The target is FbpC, the ATP-binding protein of a bacterial Fe(3+) importer: MNHTIEVKNVYKSFKNIEVLHDVSLQADKGSICGIIGRNGSGKTVLFKCICGFLQTDRGEIQIEGKAVGRDKSTLSNLGIIIESPGFLRHYSGYKNLGFLMGLNGKPDREKINDVLDLVGLAEQKNKKVGKYSMGMRQRLGIAQAIMEDQNILILDEPMNGLDNQGVEDMRQLLLKLKEKGNTILLASHNQEDIRQLCDSVYEMDLGRIQRK

The starting design is a 70-residue minibinder: MSVDEEPFEVLEAAARRSGRTGLRQRAVYLLSEGEVRDRLEEIVERIAEREGDESAAREFERAYRRRFGR

Folding the sequences together gives this model.
Amino acid sequence: MNHTIEVKNVYKSFKNIEVLHDVSLQADKGSICGIIGRNGSGKTVLFKCICGFLQTDRGEIQIEGKAVGRDKSTLSNLGIIIESPGFLRHYSGYKNLGFLMGLNGKPDREKINDVLDLVGLAEQKNKKVGKYSMGMRQRLGIAQAIMEDQNILILDEPMNGLDNQGVEDMRQLLLKLKEKGNTILLASHNQEDIRQLCDSVYEMDLGRIQRK
Amino acid sequence: MSVDEEPFEVLEAAARRSGRTGLRQRAVYLLSEGEVRDRLEEIVERIAEREGDESAAREFERAYRRRFGR
Repeated sequence: MNHTIEVKNVYKSFKNIEVLHDVSLQADKGSICGIIGRNGSGKTVLFKCICGFLQTDRGEIQIEGKAVGRDKSTLSNLGIIIESPGFLRHYSGYKNLGFLMGLNGKPDREKINDVLDLVGLAEQKNKKVGKYSMGMRQRLGIAQAIMEDQNILILDEPMNGLDNQGVEDMRQLLLKLKEKGNTILLASHNQEDIRQLCDSVYEMDLGRIQRK
Repeated sequence: MSVDEEPFEVLEAAARRSGRTGLRQRAVYLLSEGEVRDRLEEIVERIAEREGDESAAREFERAYRRRFGR
């Protein structure tokens, strides 16, 4: 199958307020697909539907040919950042990742250290997340999204909170993941992110989407 | 505090009750909800300070089910 993520004619409303109207998009295997749009355009709701956290009112979403909702296994293959990355602030970044990884088996200390180094948090791994800057929390969010080598990434504004060097570091990381065959769906308002990263681009406005 | 339930143990229980697969992603989603995350930490701290134990876990499960409909 050529499309890793396929969204077909999706609608979603909350108490008669329509948030998604006839939304269709396709993300090809091994590509970076970008969604641009203003806050409130529906991007986050769409990502929640793709992950299976929200049920669509109409339409269908498939991940690797499996229908989200009917096939409960689609979520486990995803690395995700939805909205702002959150962690338990009384624990270090290292402990947060260790516990999250432990939900799927035995935590791998070397892997946790490697991913913390990859996102530039090696020197702060034992610092409580409550003392992290916004940029450090974002870096930790990226680390947890990629730490188990997920092939499919759903990233809602992954560059938020990063300084200029952090943004460039993360762009290079995402390009390397694409080169390794990962499929990445990301939302960004930054035109440079779109220009440097994305193989295809959709624009979302008032719950409607259009390929650009 | 009679039960040494860390917020992570409470979070894991909520994730497991929301679904059988994708436990890490479910936990990440719970933590991404700023109000839910803050509420979890507040609840656990209050209950642990006064009573500890299974009461914290049951209240967390109830709040999670109400919020996510599971």

The site on FbpC mixes hydrophobic side chains, exposed backbone and charged groups. The binder's first helix lies against target F99 and L103. Its second helix reaches target residues including L75, I80, L100, Q144 and E148, while its third meets the target loop carrying G86 and R89.

Every structure and binding effect described here comes from computation, not measurement. Each mutant is made from, and compared with, the best design so far, called the template.

## Mutant 1: position 8

What does F8→M do in the binder's first helix?

Prediction: Computed binding is about the same, so the starting design remains the template. Phenylalanine rests against target F99, and methionine keeps that contact, suggesting that an aromatic ring is not essential here. Binder F68 also picks up contacts with target G102 and P107, without a net benefit.

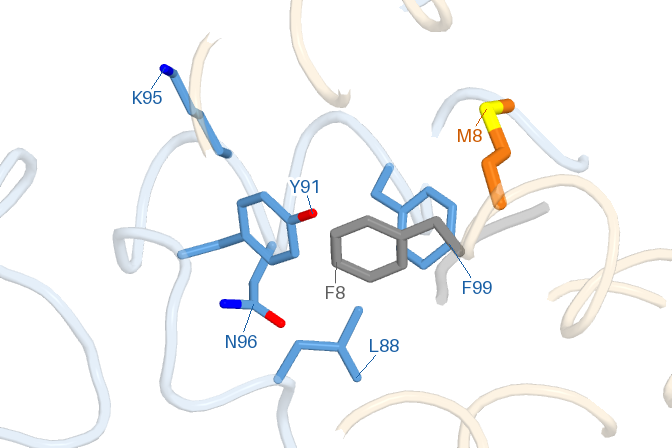
F8→M near target Y91, K95 and F99, with the old side chain in gray, the new one in orange and target residues in blue. Only one of the repeated predictions is pictured each time, with dashes for its possible hydrogen bonds; the text goes by what most predictions agree on, which may be fewer bonds.

## Mutant 2: positions 12 and 23

How does the binder respond to E12→R in its first helix and L23→D in its second?

Prediction: It is expected to be a weaker binder, and the template stays. Binder E12 lies against target L103, which binder L23 just grazes. The mutant cannot be placed reliably, so its contacts are unknown. A carboxylate beside a hydrophobic leucine could be costly, but this pair alone cannot assign the blame.

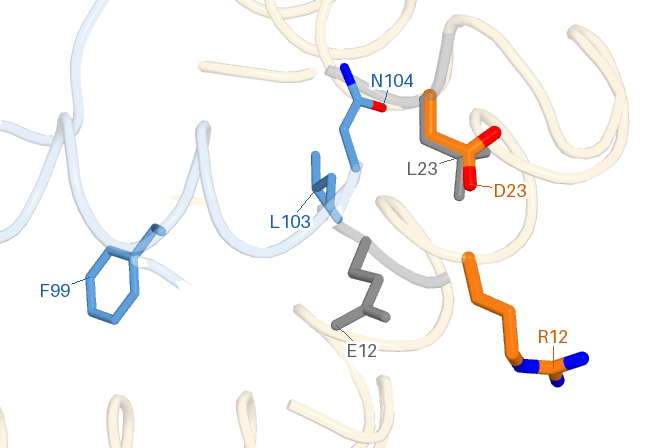
E12→R and L23→D with target F99, L103 and N104.

## Mutant 3: positions 12 and 45

What if E12→R is paired with E45→N in the binder's third helix?

Prediction: This mutant is predicted to bind more tightly and becomes the template. Arginine keeps glutamate's contact with target L103. Binder N45 forms a hydrogen bond to target H90, where E45 had no lasting partner. Either substitution could supply the gain, but arginine's presence here points to L23→D as the likely problem in the previous mutant.

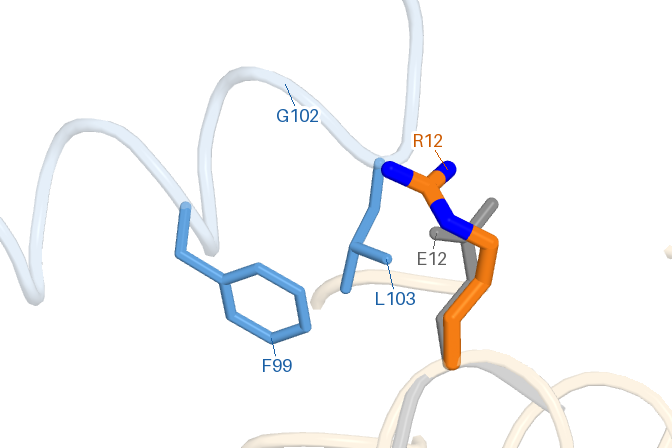
E12→R beside target F99, G102 and L103.

## Mutant 4: positions 28 and 31

What comes of V28→N and L31→F, both in the binder's second helix?

Prediction: Computed binding goes down sharply, and neither is kept. In the template, V28 nestles among target I80, L100 and Q144, while L31 sits against target G86. No dependable pose emerges for the mutant. Asparagine may be too polar for this largely hydrophobic patch, phenylalanine may fit poorly against the loop, or both.

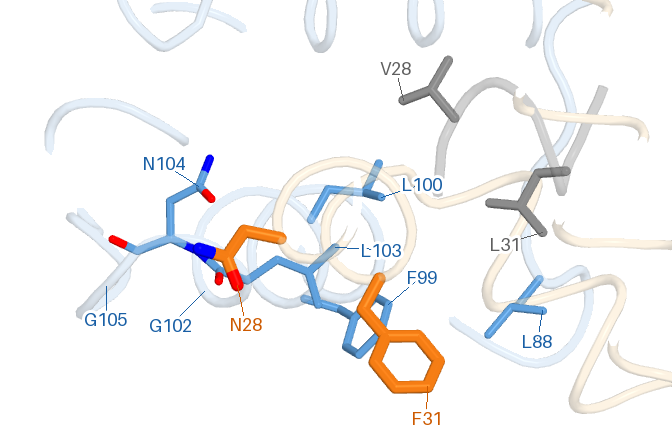
V28→N and L31→F laid onto the earlier design's pose, with target L88, F99, L100 and L103.

## Mutant 5: positions 8 and 25

How do F8→I in the first helix and Q25→R in the second affect the binder?

Prediction: They are predicted to destabilize the complex greatly and are dropped. Binder F8 touches target F99, while Q25 hydrogen-bonds to the backbone of target L75, S76 and L78. The mutant's placement is uncertain. A longer, charged arginine probably cannot reproduce the bonds of glutamine's amide, though the branched isoleucine may also contribute.

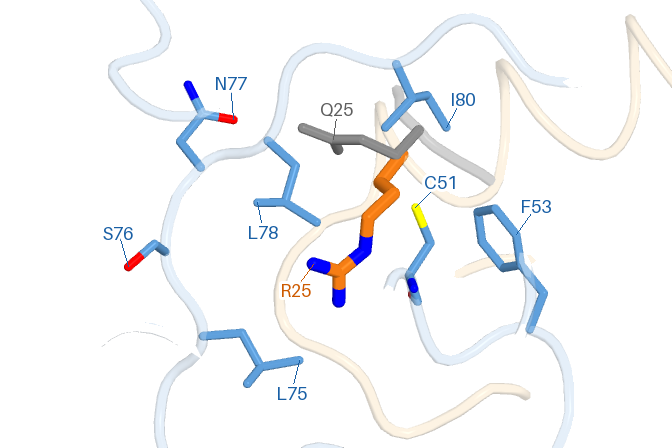
Q25→R among target L75, S76, L78 and I80.

## Mutant 6: positions 8 and 9

What happens with the first-helix neighbors F8→Y and E9→Q?

Prediction: The mutant is predicted to bind more weakly, leaving the template unchanged. Tyrosine keeps the contact with target F99 and adds L103, while position 9 has no steady partner before or after. These contacts do not explain the loss, although tyrosine's hydroxyl might be poorly suited to hydrophobic surroundings.

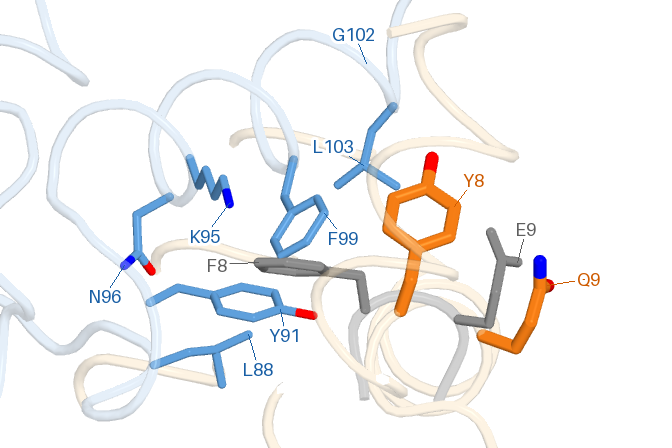
F8→Y and E9→Q with target Y91, F99 and L103.

## Mutant 7: positions 22 and 24

What is the effect of G22→Y in the binder loop before the second helix, together with R24→T in that helix?

Prediction: A much weaker binder is expected, so the template stands. Binder G22 skims target L75 and S76, and R24 lies along target L100 while forming a salt bridge with E148. The mutant has no trustworthy pose. Threonine lacks arginine's reach and charge, and tyrosine may crowd the loop.

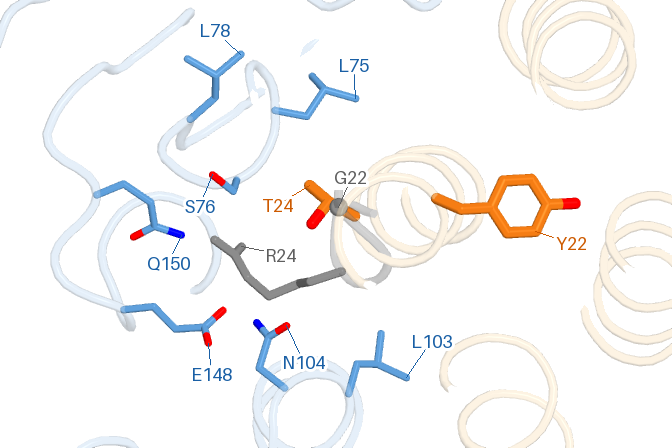
G22→Y and R24→T with target L75, S76, E148 and Q150.

## Mutant 8: positions 21 and 26

What about T21→P in the same loop, with R26→S in the second helix?

Prediction: Computed binding falls steeply, and the pair is discarded. Binder T21 hydrogen-bonds to the backbone of target K72. Proline still touches K72 but has no donor for that bond. Binder R26 rests on target L75, whereas the short serine only brushes L75 and F53. Binder R37 also ends up near the like-charged target R89. Any of these changes could contribute.

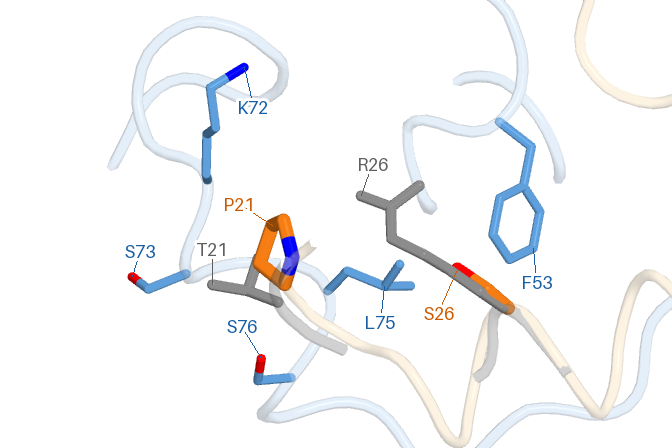
T21→P and R26→S near target F53, K72 and L75.

## Mutant 9: positions 7 and 34

How does the binder fare with P7→I in its first helix and G34→P in its third?

Prediction: The pair is predicted to stabilize the complex, and both enter the template. Binder P7 makes only glancing contact with target L88 and Y91, while isoleucine settles against Y91 and F99. Position 34 has no steady target contact either way.

Elsewhere, binder D4 gains a salt bridge to target K95 and a contact with F99. Binder L40 and V44 lose their respective contacts with target L88 and H90, and binder R37 approaches the positive target R89. Better first-helix packing plausibly outweighs these costs, though proline could also help by stiffening the start of the third helix.

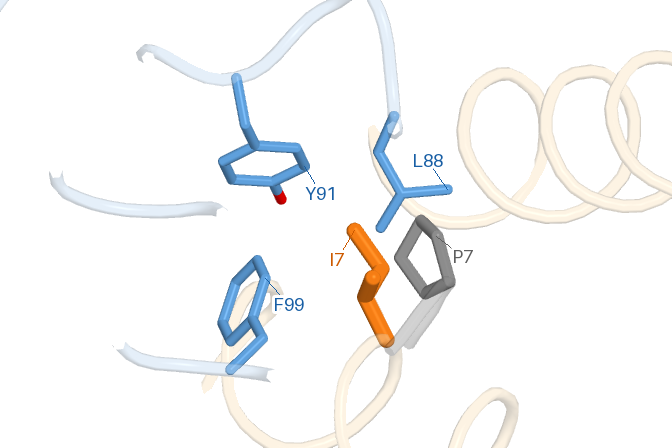
P7→I beside target L88, Y91 and F99.

## Mutant 10: position 23

What does L23→P do near the start of the binder's second helix?

Prediction: The mutant is predicted to bind far more weakly and is set aside. Leucine only lightly touches target L103 and N104, and the proline version cannot be positioned with confidence. With so little direct contact to lose, a likely cause is that proline distorts the backbone next to binder R24 and Q25.

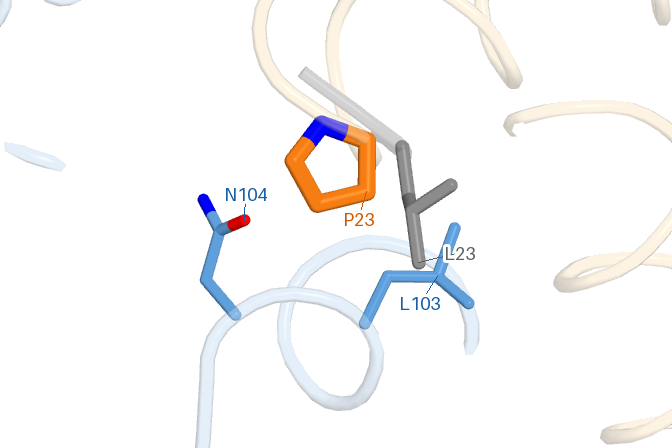
L23→P near target L103 and N104.

## Mutant 11: position 22

What follows from the loop substitution G22→V on its own?

Prediction: Computed binding drops a long way, so glycine stays. It sits at the edge of target L75 and S76, and with valine there is no reliable pose. The loop may need glycine's small size or unusual backbone angles, which would also fit the earlier mutant containing G22→Y.

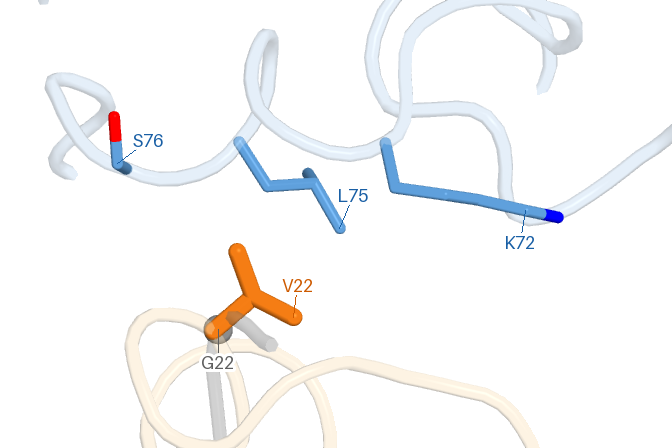
G22→V with target K72, L75 and S76.

## Mutant 12: positions 29 and 31

How do Y29→K and L31→F play out in the binder's second helix?

Prediction: This is expected to be a far weaker binder, and the template is unchanged. Binder Y29 fits against target K48, F53 and I82, and L31 against G86. The new contacts are uncertain. Lysine would remove an aromatic surface and bring positive charge toward K48, but L31→F appears in another large loss, so it remains a suspect too.

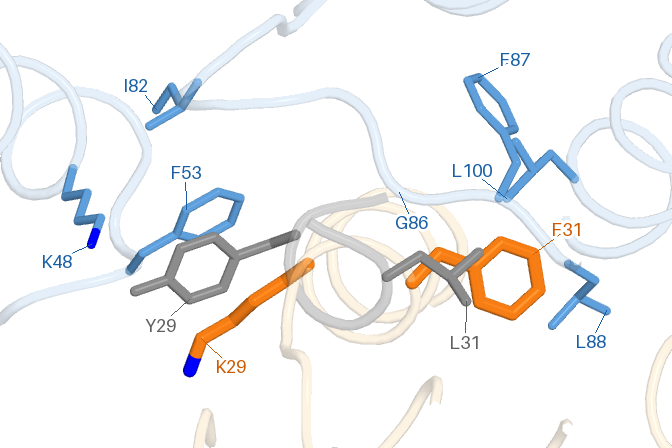
Y29→K and L31→F with target K48, F53, I82 and G86.

## Mutant 13: positions 37 and 40

What if the binder's third helix takes R37→W and L40→W?

Prediction: The tryptophans are predicted to destabilize the complex severely, and neither is retained. In the template, R37 is close to target R89 and L40 has no steady target contact. Removing a like charge might seem helpful, yet the mutant has no convincing pose. The contacts leave this unexplained, though two bulky rings could disturb the binder's own packing.

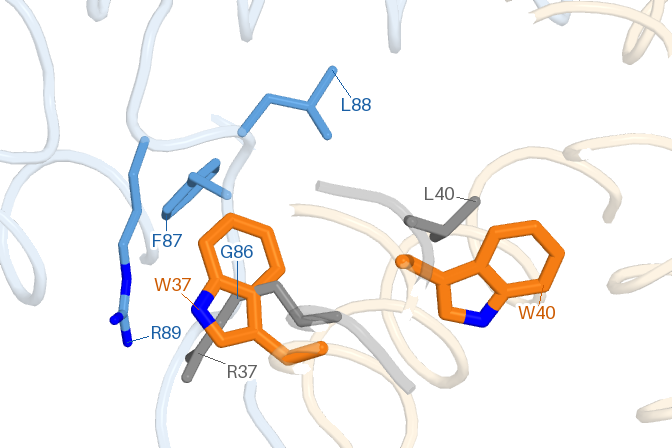
R37→W and L40→W beside target G86, F87, L88 and R89.

## Mutant 14: position 23

What does L23→T change in the binder's second helix?

Prediction: Computed binding goes down, and leucine remains. Threonine makes firmer contact with target L103 than leucine does, so lost packing there is not the explanation. Like aspartate and proline, threonine is less favorable within a helix than leucine, which suggests that this position supports the binder's local structure.

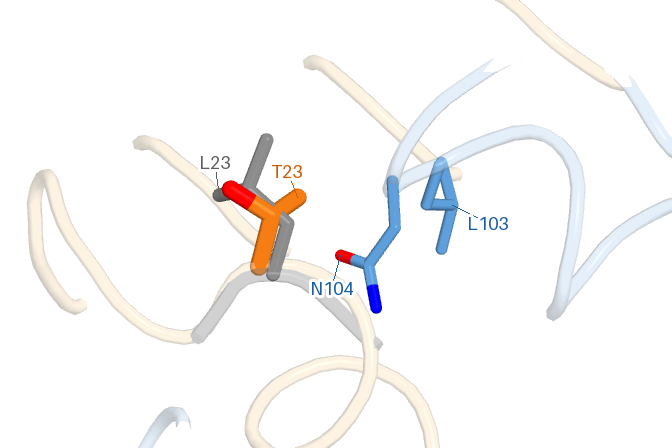
L23→T next to target L103 and N104.

## Mutant 15: position 8

How does F8→L affect the binder's first helix and its fit?

Prediction: The mutant is expected to be a stronger binder and becomes the template. Leucine touches target F99, G102 and L103, just as phenylalanine does in the preceding template, and binder R12 gains a hydrogen bond to the backbone of G102. Leucine's compact shape may let the helix sit more snugly. Methionine brought no such gain, although it was tried on an earlier template.

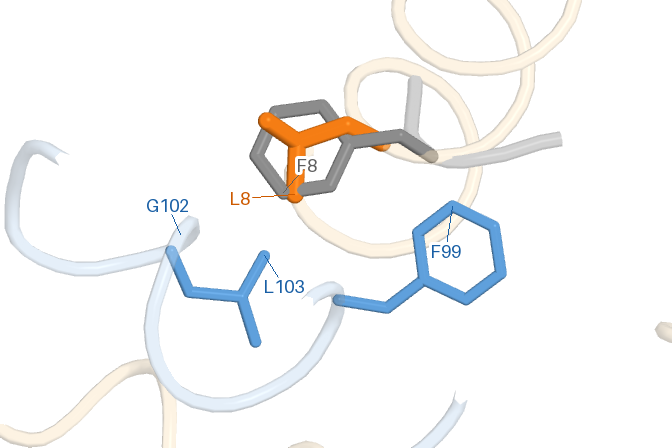
F8→L against target F99, G102 and L103.

## Mutant 16: position 31

What is the result of L31→H in the binder's second helix?

Prediction: It is predicted to bind much more weakly, so leucine is kept. Binder L31 lies against target G86, and the histidine mutant cannot be placed with any certainty. A polar, flat ring may fit this spot poorly. A preference for an aliphatic side chain would also agree with both mutants containing L31→F.

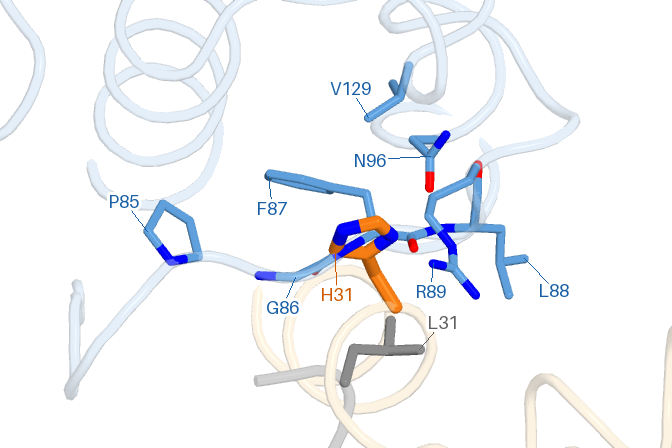
L31→H laid onto the earlier design's pose, with target P85, G86, F87 and L88.

## Mutant 17: positions 12 and 38

What do R12→V in the binder's first helix and D38→W in its third do together?

Prediction: Computed binding goes down by a large margin, and both are dropped. Valine still touches target L103 but loses arginine's hydrogen bond to the G102 backbone. Tryptophan only grazes target R89, where aspartate forms a salt bridge. A new contact between binder R37 and target G86 does not compensate. Both lost polar interactions may matter.

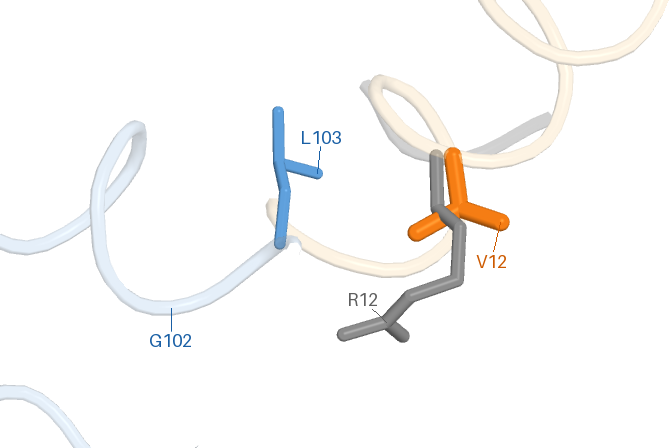
R12→V beside target G102 and L103.

## The resulting design

The best design overall is mutant 15, which carries P7→I, F8→L, E12→R, G34→P and E45→N and is predicted to bind far more tightly than the start.

Its sequence is: MSVDEEILEVLRAAARRSGRTGLRQRAVYLLSEPEVRDRLEEIVNRIAEREGDESAAREFERAYRRRFGR

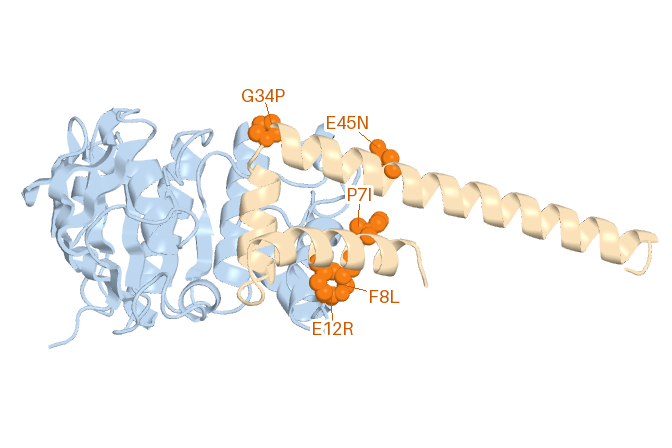
The whole final complex, with the target in pale blue, the binder in pale orange and side chains that differ from the start as orange spheres.

## What FbpC wants from a binder

In the confidently modelled final interface, the second helix and its preceding loop keep their original residues. The predictions favor a hydrogen-bond donor at binder position 21, glycine at 22, arginine at 24 to pair with target E148, and glutamine at 25 to bond with target backbone. They also favor hydrophobic V28 and L31, aromatic Y29 and a supporting leucine at 23. Single substitutions back the preferences at 22, 23 and 31, while the others rest on paired changes and contacts.

On the first helix, the predictions favor aliphatic I7 and L8 against the target patch of Y91, F99 and L103, flanked by binder D4 reaching target K95 and binder R12 reaching the G102 backbone. On the third, acidic D38 and E41 complement target R89. Binder P34 and N45 have less certain roles, since neither was tested alone and N45's bond to target H90 is absent from the final interface.

The predictions argue against bulk at binder position 22, proline or polar residues at 23, rings at 31, paired tryptophans at 37 and 40, and substitutions that give up the salt bridges or the hydrogen bonds to the target's backbone.